# Mutating a nanobody against a Saccharopolyspora subtilisin inhibitor domain

The target was a subtilisin inhibitor domain-containing protein from Saccharopolyspora.

Target sequence: MAALLLTPAMANATATTSHLTLTIASKNRAEEPRTVQLRCEPTGGTHPKAAEACKTLLAAGGNFDQIGQSQTGAQCTMVLRPVIASAHGTWQGKPVHFDKEFGNSCQATSNLGTVFDF

Starting nanobody, numbered sequentially along the chain: QVQLQESGGGLVQAGGSLRLSCAASGSIFFIIRMGWYRQAPGKQRELVAAISYNGNTNYANSVKGRFTISRDNAANTVYLQMNSLKPEDTAVYYCNVLLLDRGGEAKNYWGQGTQVTVSS

Co-folded model of the target and the binder:
Amino acid sequence: MAALLLTPAMANATATTSHLTLTIASKNRAEEPRTVQLRCEPTGGTHPKAAEACKTLLAAGGNFDQIGQSQTGAQCTMVLRPVIASAHGTWQGKPVHFDKEFGNSCQATSNLGTVFDF
Amino acid sequence: QVQLQESGGGLVQAGGSLRLSCAASGSIFFIIRMGWYRQAPGKQRELVAAISYNGNTNYANSVKGRFTISRDNAANTVYLQMNSLKPEDTAVYYCNVLLLDRGGEAKNYWGQGTQVTVSS
């Protein structure tokens, strides 16, 4: 009797998806928003800095309120042109709905780093 | 692909009230922001009120305390309750919706406008 040794199939343990649509839109003016797709694990989408954005989100556990600030302070104007930074989709299989107002787009990038640098 | 259906405009006496509504339908993944803009003859279109998915509101200074915006996320519908109306509120009111379609594009959509006329 020959025993057939079955090799275990490699399970795709990373099948959970992180797929976010990120937008920067004017709070007050109905101009066209800026929008990118971000995928993580593996990195992908249309985000111009996807790898660094994914690294930032992974370090924050996918919690946008836990993202550390990027230092760009001398470059932000004091012009009040409010924007809404939004993220909608899934993070590691869980729904994400993030929406935060900033005084201008520079402040959004300063507070949320490369995730909203597009 | 995406349709906006506006209702609720008309003629009202000063001090009166109107309620505008706008329902979005079609190929919608997510509605980020809904709102109302208005344009009087010879003037630029201006924001009246906007509301985000999470309920953050913004009002023009001229309408604060008189107008209330709300949204029903399950019905993809935004409402504008307009109280204590003044002749200077006379304008065409436009629904505006910022949404993600199922193709992953974020766009602003505009209603066709509804006339609000406030007589003294």

All structures and outcomes came from comparing computer-predicted interfaces, and none was measured.

## I32P/A50S

The I32P/A50S variant scored below the starting design. Ile32 in CDR1 had rested against target Thr23, while Ala50 in CDR2 only grazed target Lys27. The variant could not be placed reliably. Proline may have distorted CDR1, but its effect could not be separated from the serine's.

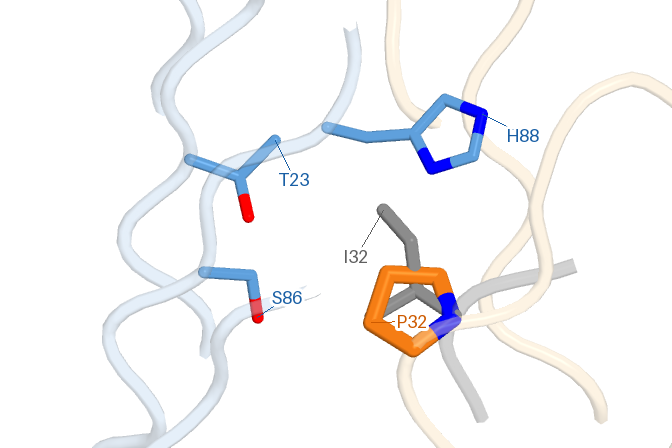
I32P near target Thr23, Ser86 and His88, with the old side chain gray, the new one orange and target residues blue. These views use one predicted model apiece and draw its polar contacts as dashes; a bond that most other predictions lack is treated as absent in the text.

## R33F/S52N

R33F/S52N was expected to reduce affinity sharply. Arg33 in CDR1 had hydrogen-bonded to the backbone of target Ser26, and Ser52 in CDR2 to target Asp99. No dependable binding mode emerged. A phenylalanine side chain cannot donate arginine's hydrogen bond, and asparagine may have been too long to replace serine.

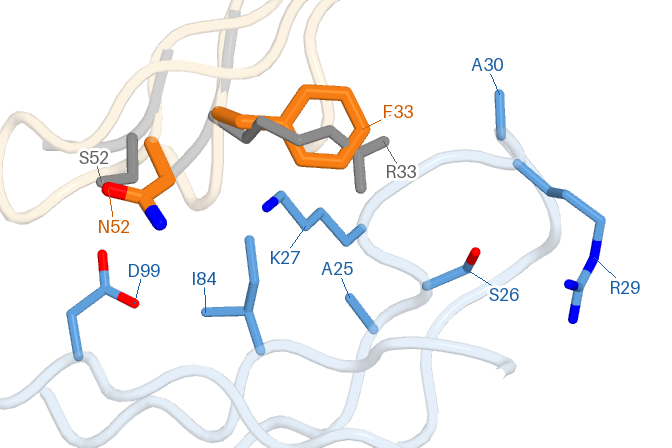
R33F/S52N laid onto the earlier pose, near target Ser26, Ile84 and Asp99.

## A50P/S52Q

The CDR2 pair A50P/S52Q scored below the starting design. It replaced the alanine beside target Lys27 and the serine bonded to target Asp99, leaving the nanobody's position uncertain. Backbone strain from proline or glutamine's extra length could have been responsible.

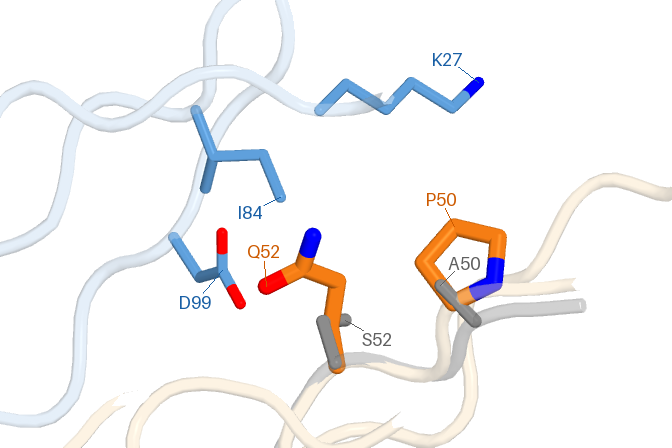
A50P/S52Q laid onto the earlier pose, near target Lys27, Ile84 and Asp99.

## F30N/Y53K

F30N/Y53K was expected to reduce affinity. Phe30 in CDR1 had lain against target His88 and His97, and Tyr53 in CDR2 had brushed target Asp99. Exchanging both rings for polar side chains plausibly removed useful packing surface, although the predicted complex was too uncertain to show this.

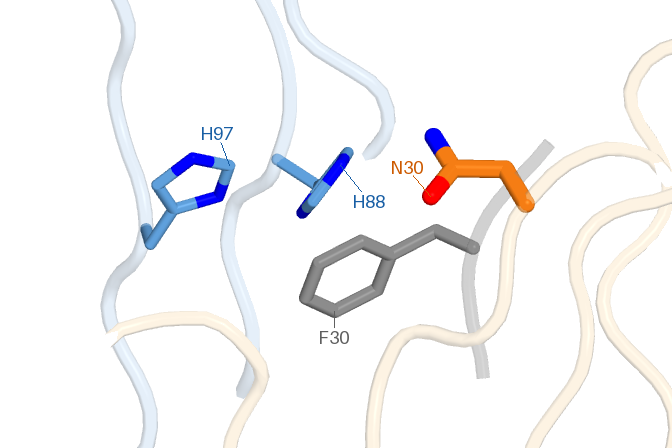
F30N beside target His88 and His97.

## L100A/K107R

The CDR3 variant L100A/K107R scored above the starting design and became the current lead. Ala100 kept little of leucine's contact with target Thr21, and Arg107, like the lysine, only skimmed target Glu32 and Pro33.

The new bonds appeared in CDR2, from Asn54 to the backbone of target His97 and from Asn56 to target Asp99. Framework Tyr37 lost its bond to the backbone of target Asn28. The benefit therefore seemed indirect and could not be assigned to either mutation.

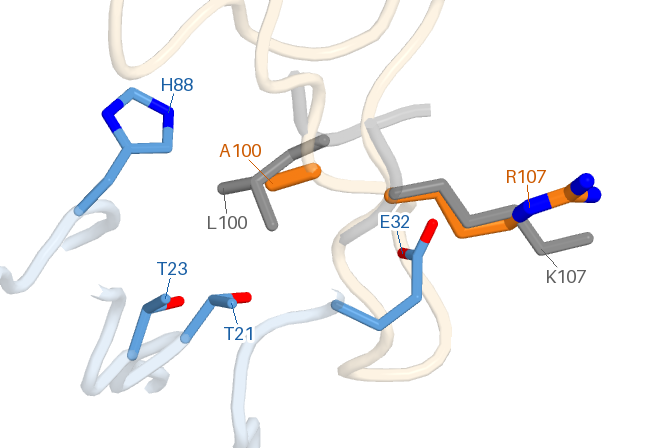
L100A/K107R with target Thr21, Thr23, Glu32 and His88.

## F29L

F29L in CDR1 was expected to enhance affinity greatly and was carried forward. Neither side chain at position 29 held a steady contact with the target. However, binder Tyr53 now leaned on target His88, and the backbone of binder Gly104 bonded to target Gln37, as it had at the start. The leucine may have acted by changing how the loops settled.

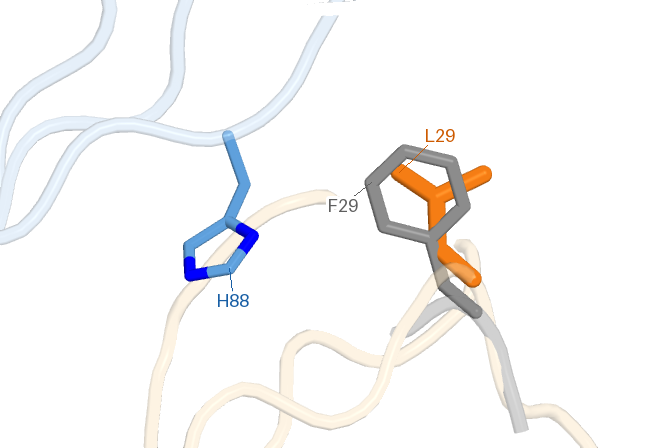
F29L with target His88.

## F30Q/R33T

F30Q/R33T, both in CDR1, scored far below the current lead. Phe30 had covered target Thr21 and His88, while Arg33 had bonded to the backbone of target Ser26 and touched target Ile84. No reliable pose was found. Glutamine probably replaced the ring poorly, and threonine may have been too short to reach the target backbone.

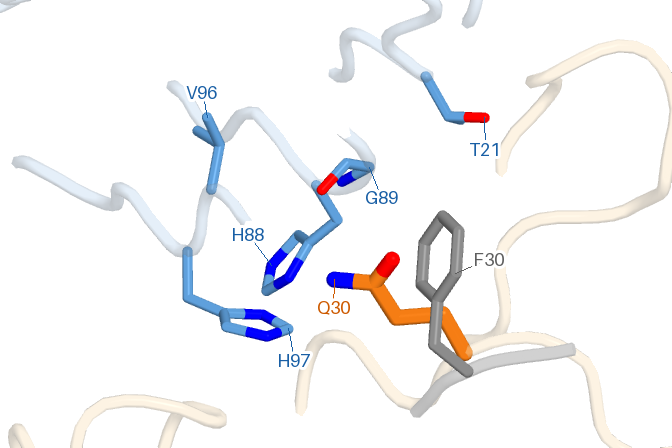
F30Q laid onto the earlier pose, near target Thr21, His88 and His97.

## L29F/F30V

L29F/F30V scored above the current lead and replaced it. The restored Phe29 now met target His88, which Val30 also contacted, although position 30 no longer reached target Thr21. Binder Ile32 moved from target His88 to Thr23, and binder Tyr53 gained a hydrogen bond to target His97.

This design differed from the earlier L100A/K107R lead only by F30V, so valine was the preferred neighbor for Phe29. Its smaller side chain may have left the ring room to approach the target.

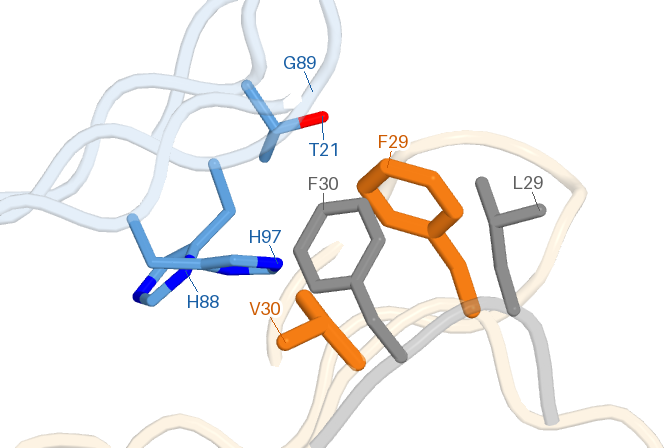
L29F/F30V near target Thr21, His88, Gly89 and His97.

## Y53F/L98H

A large reduction in affinity was expected for Y53F/L98H. Tyr53 in CDR2 had contacted target His88 and His97 and hydrogen-bonded to the latter, while Leu98 in CDR3 had sat against target Pro33. The variant had no trustworthy placement. Losing the tyrosine hydroxyl, putting a polar histidine against proline, or both could have been costly.

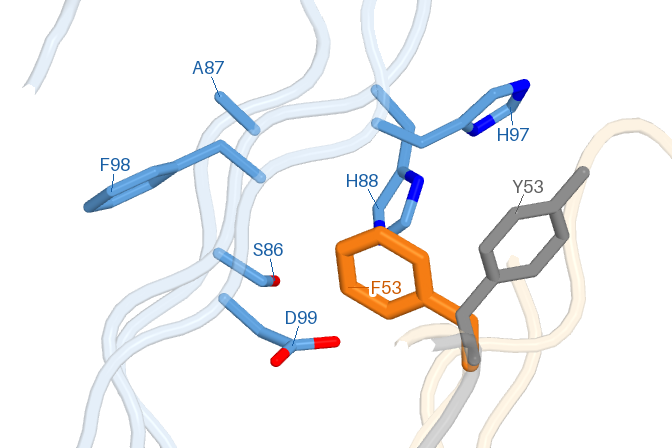
Y53F laid onto the earlier pose, near target His88, His97 and Asp99.

## I32T/Y53S

I32T/Y53S scored far below the current lead. Both the CDR1 residue against target Thr23 and the CDR2 ring against target His88 and His97 gave way to smaller, polar residues. Lost packing was a likely cause, though the resulting binding mode was unresolved.

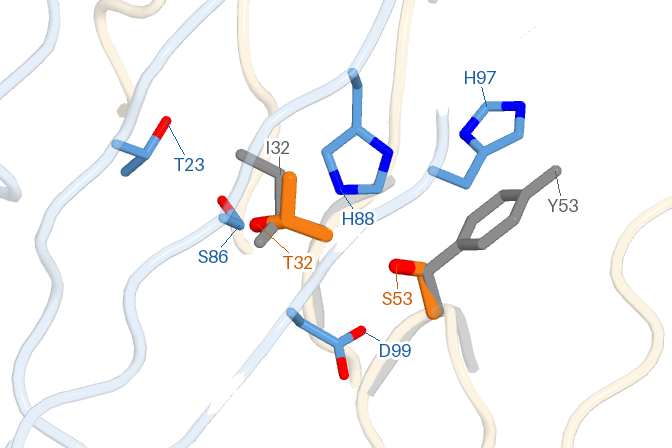
I32T/Y53S laid onto the earlier pose, near target Thr23, His88 and His97.

## A100V

A100V in CDR3 scored about level with the current lead and was not kept. Valine restored packing against target Thr21, but binder Ile32 lost its contact with target Thr23. The gain and the loss may have cancelled.

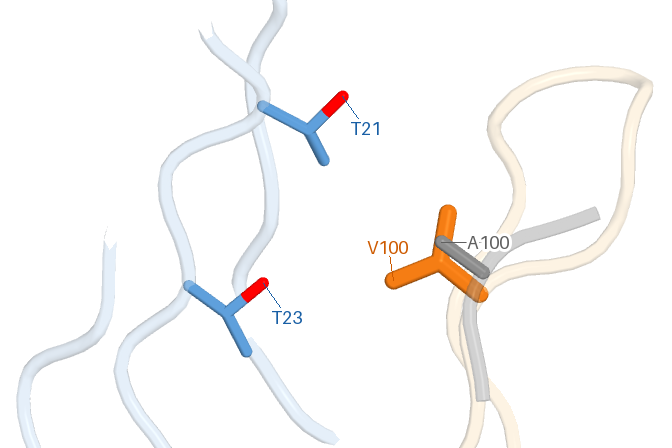
A100V beside target Thr21 and Thr23.

## N54H/N108K

N54H/N108K was expected to reduce affinity substantially. His54 in CDR2 still engaged target His97 and Asp99 but lacked asparagine's bond to the His97 backbone. In CDR3, Lys108 formed a salt bridge with target Glu32, replacing asparagine's packing against target Ala30 and its hydrogen bonds to Glu31 and Glu32.

The nanobody also shifted. Its Val30 and Ile32 found new contacts, but its Phe29 left target His88, and its Arg33 and Tyr37 lost their bonds to the target backbone. The new interactions apparently did not make up for these losses.

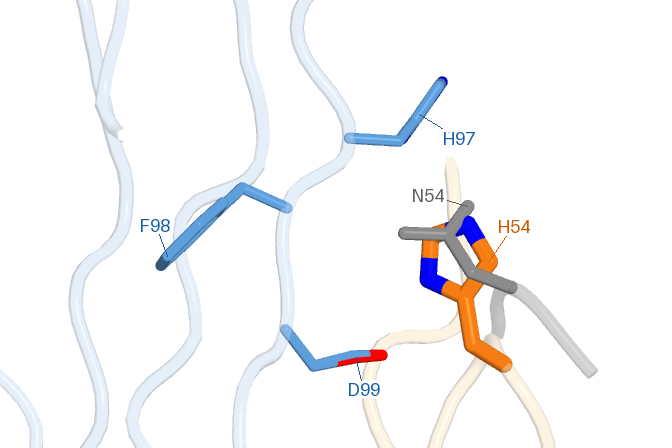
N54H beside target His97, Phe98 and Asp99.

## F29S/A100S

F29S/A100S scored far below the current lead. Phe29 in CDR1 had rested on target His88, and Ala100 in CDR3 had lightly touched target Thr21. Neither serine kept a steady contact, and the nanobody adopted a different pose, suggesting that one or both nonpolar residues had helped to orient it.

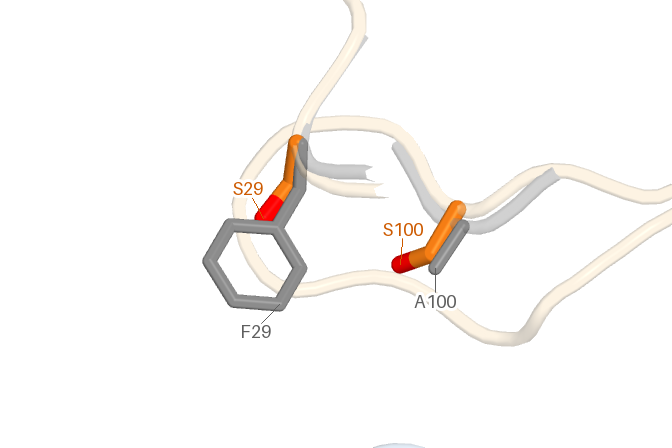
F29S/A100S with the old binder laid onto the new pose and no target residue close enough to draw.

## N58K

On its own, N58K in CDR2 was expected to reduce affinity greatly. Asn58 had lain along target Lys27 and hydrogen-bonded to target Asn28. The variant could not be positioned with confidence. Lysine removed the amide and would have brought a positive charge near target Lys27, so lost bonding and repulsion were both plausible causes.

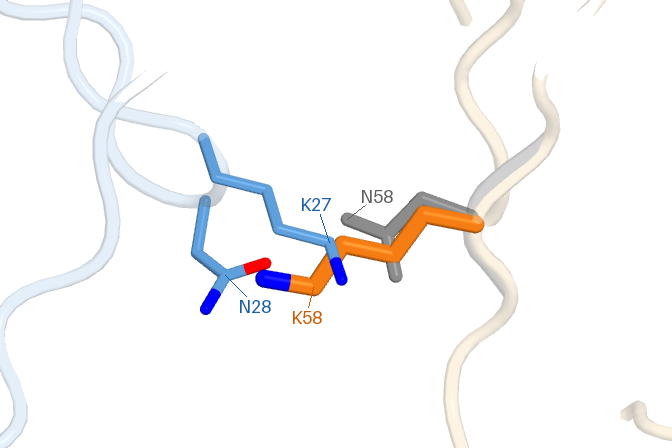
N58K laid onto the earlier pose, beside target Lys27 and Asn28.

## F29T/S52R

F29T/S52R scored far below the current lead. It removed the CDR1 ring from target His88 and the CDR2 serine from target Asp99, and no convincing pose remained. Arginine can pair with aspartate, but it may have been too bulky where serine already reached. The missing ring could equally have been the cause.

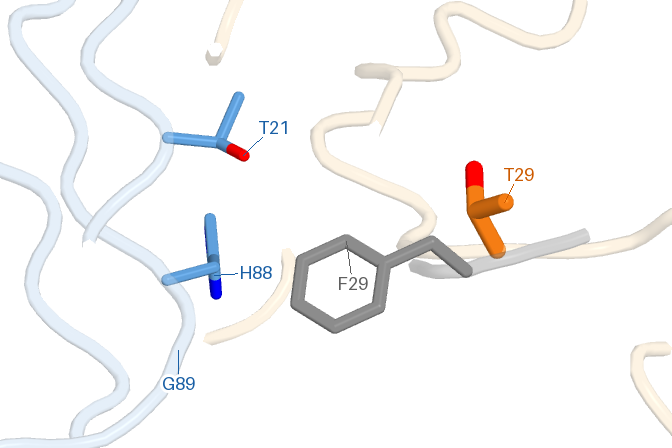
F29T laid onto the earlier pose, near target Thr21, His88 and Gly89.

## L98Y

L98Y in CDR3 was expected to reduce affinity steeply. Tyrosine contacted target Pro33 just as leucine had, so the contacts did not explain the result.

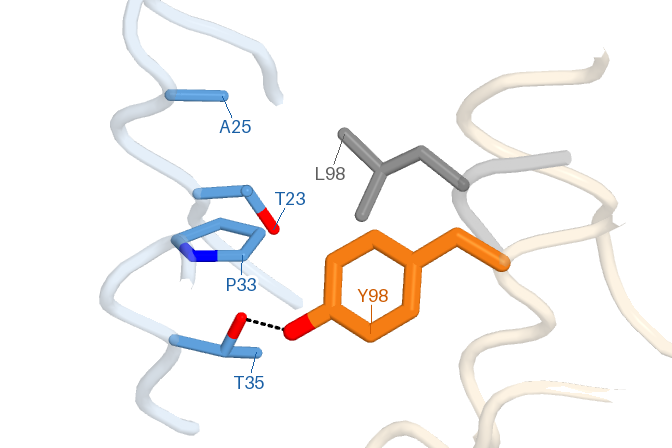
L98Y among target Thr23, Ala25, Pro33 and Thr35.

## R33I/N108R

R33I/N108R scored above the current lead, and both mutations were kept. Ile33 in CDR1 gave up the bond to the backbone of target Ser26 and made a hydrophobic contact with target Ile84. Arg108 in CDR3 took over the Ser26 bond while preserving contacts with target Ala30, Glu31 and Glu32. Framework Tyr37 lost its intermittent bond to target Asn28.

The mutations appeared complementary, with the new arginine freeing position 33 for nonpolar packing.

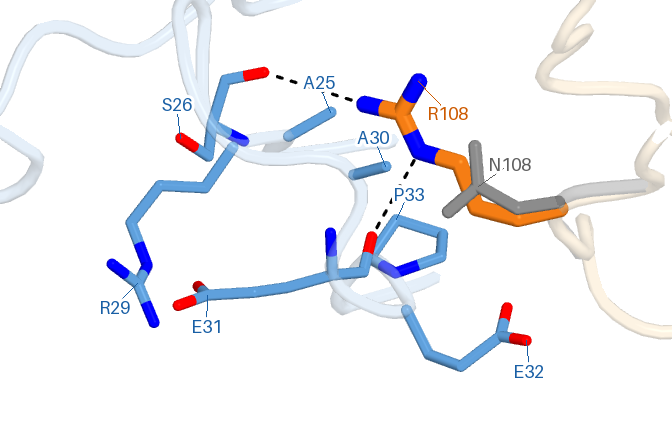
N108R near target Ser26, Ala30, Glu31 and Glu32.

## V30F/R108N

The double reversion V30F/R108N scored far below the current lead. Phe30 in CDR1 still met target His88, but neighboring Phe29 lost target His88 and Gly89. Asn108 in CDR3 bonded to target Arg29 in place of arginine's network, and framework Tyr37 left target Ala30.

New bonds elsewhere, to target Lys27, Arg29 and Gln37, seemingly did not compensate. Having no arginine at either binder position 33 or 108 to hold target Ser26 may have contributed.

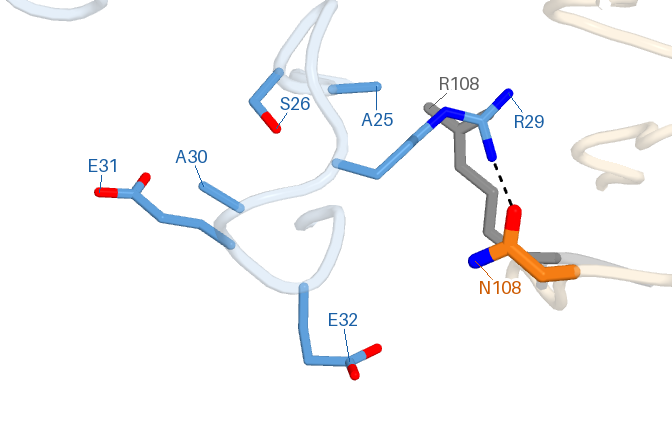
R108N near target Ser26, Arg29, Ala30 and Glu32.

## V30L/N56R

V30L/N56R was expected to reduce affinity by a wide margin. Leu30 in CDR1 stayed against target His88, and Arg56 in CDR2 replaced asparagine's hydrogen bond to target Asp99 with a salt bridge and a bond to its backbone. Yet binder Phe29 lost target His88 and Gly89, and binder Tyr53 lost its bond to target His97. Either larger side chain could have displaced these neighbors.

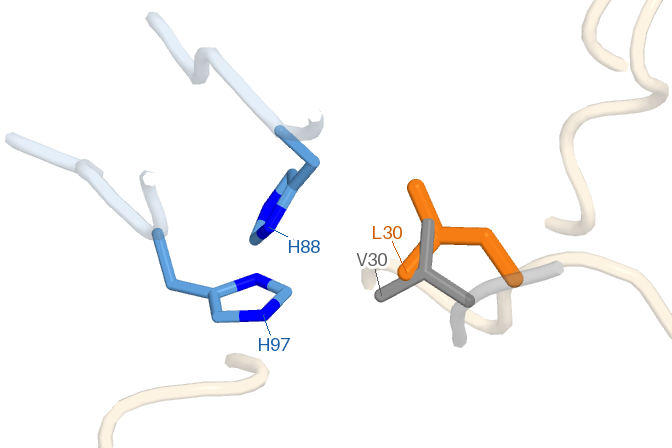
V30L beside target His88 and His97.

## F30V/R33I/L100A/K107R/N108R

The best design carried F30V/R33I/L100A/K107R/N108R. It scored far above the starting nanobody, and its interface was predicted with confidence.

Final sequence: QVQLQESGGGLVQAGGSLRLSCAASGSIFVIIIMGWYRQAPGKQRELVAAISYNGNTNYANSVKGRFTISRDNAANTVYLQMNSLKPEDTAVYYCNVLLADRGGEARRYWGQGTQVTVSS

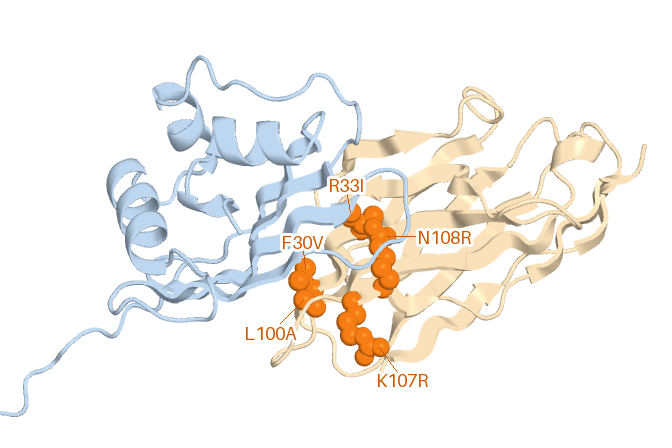
The whole final complex, with the target pale blue, the binder pale orange and side chains that differ from the start as orange spheres.

## What this target wants from a binder

Around target His88, the predictions favored closely fitted nonpolar packing: Phe29 beside a compact Val30 in CDR1, with binder Ile32 against target Thr23. In CDR2 they favored Tyr53, which offered target His97 both a ring and a hydrogen bond, and the short, neutral Ser52, Asn54 and Asn56 around target Asp99. Binder Asn58 suited target Lys27 and Asn28 far better than lysine did.

Along target Ser26 to Pro33, the preferred binder used Arg108 to bond to the backbone, paired with a hydrophobic Ile33 against nearby target Ile84. Binder Leu98 met target Pro33, while framework Tyr37, Leu47 and Trp110, which were never varied, supported the same loop. Binder position 100 accepted alanine or valine.

The predictions argued against tyrosine at binder position 98 and, from paired mutations only, against prolines at 32 and 50, longer residues at 52, and polar replacements for the packing residues. Variants that gained a salt bridge while disturbing established contacts scored far lower, so overall fit appeared to matter more than an added charge pair.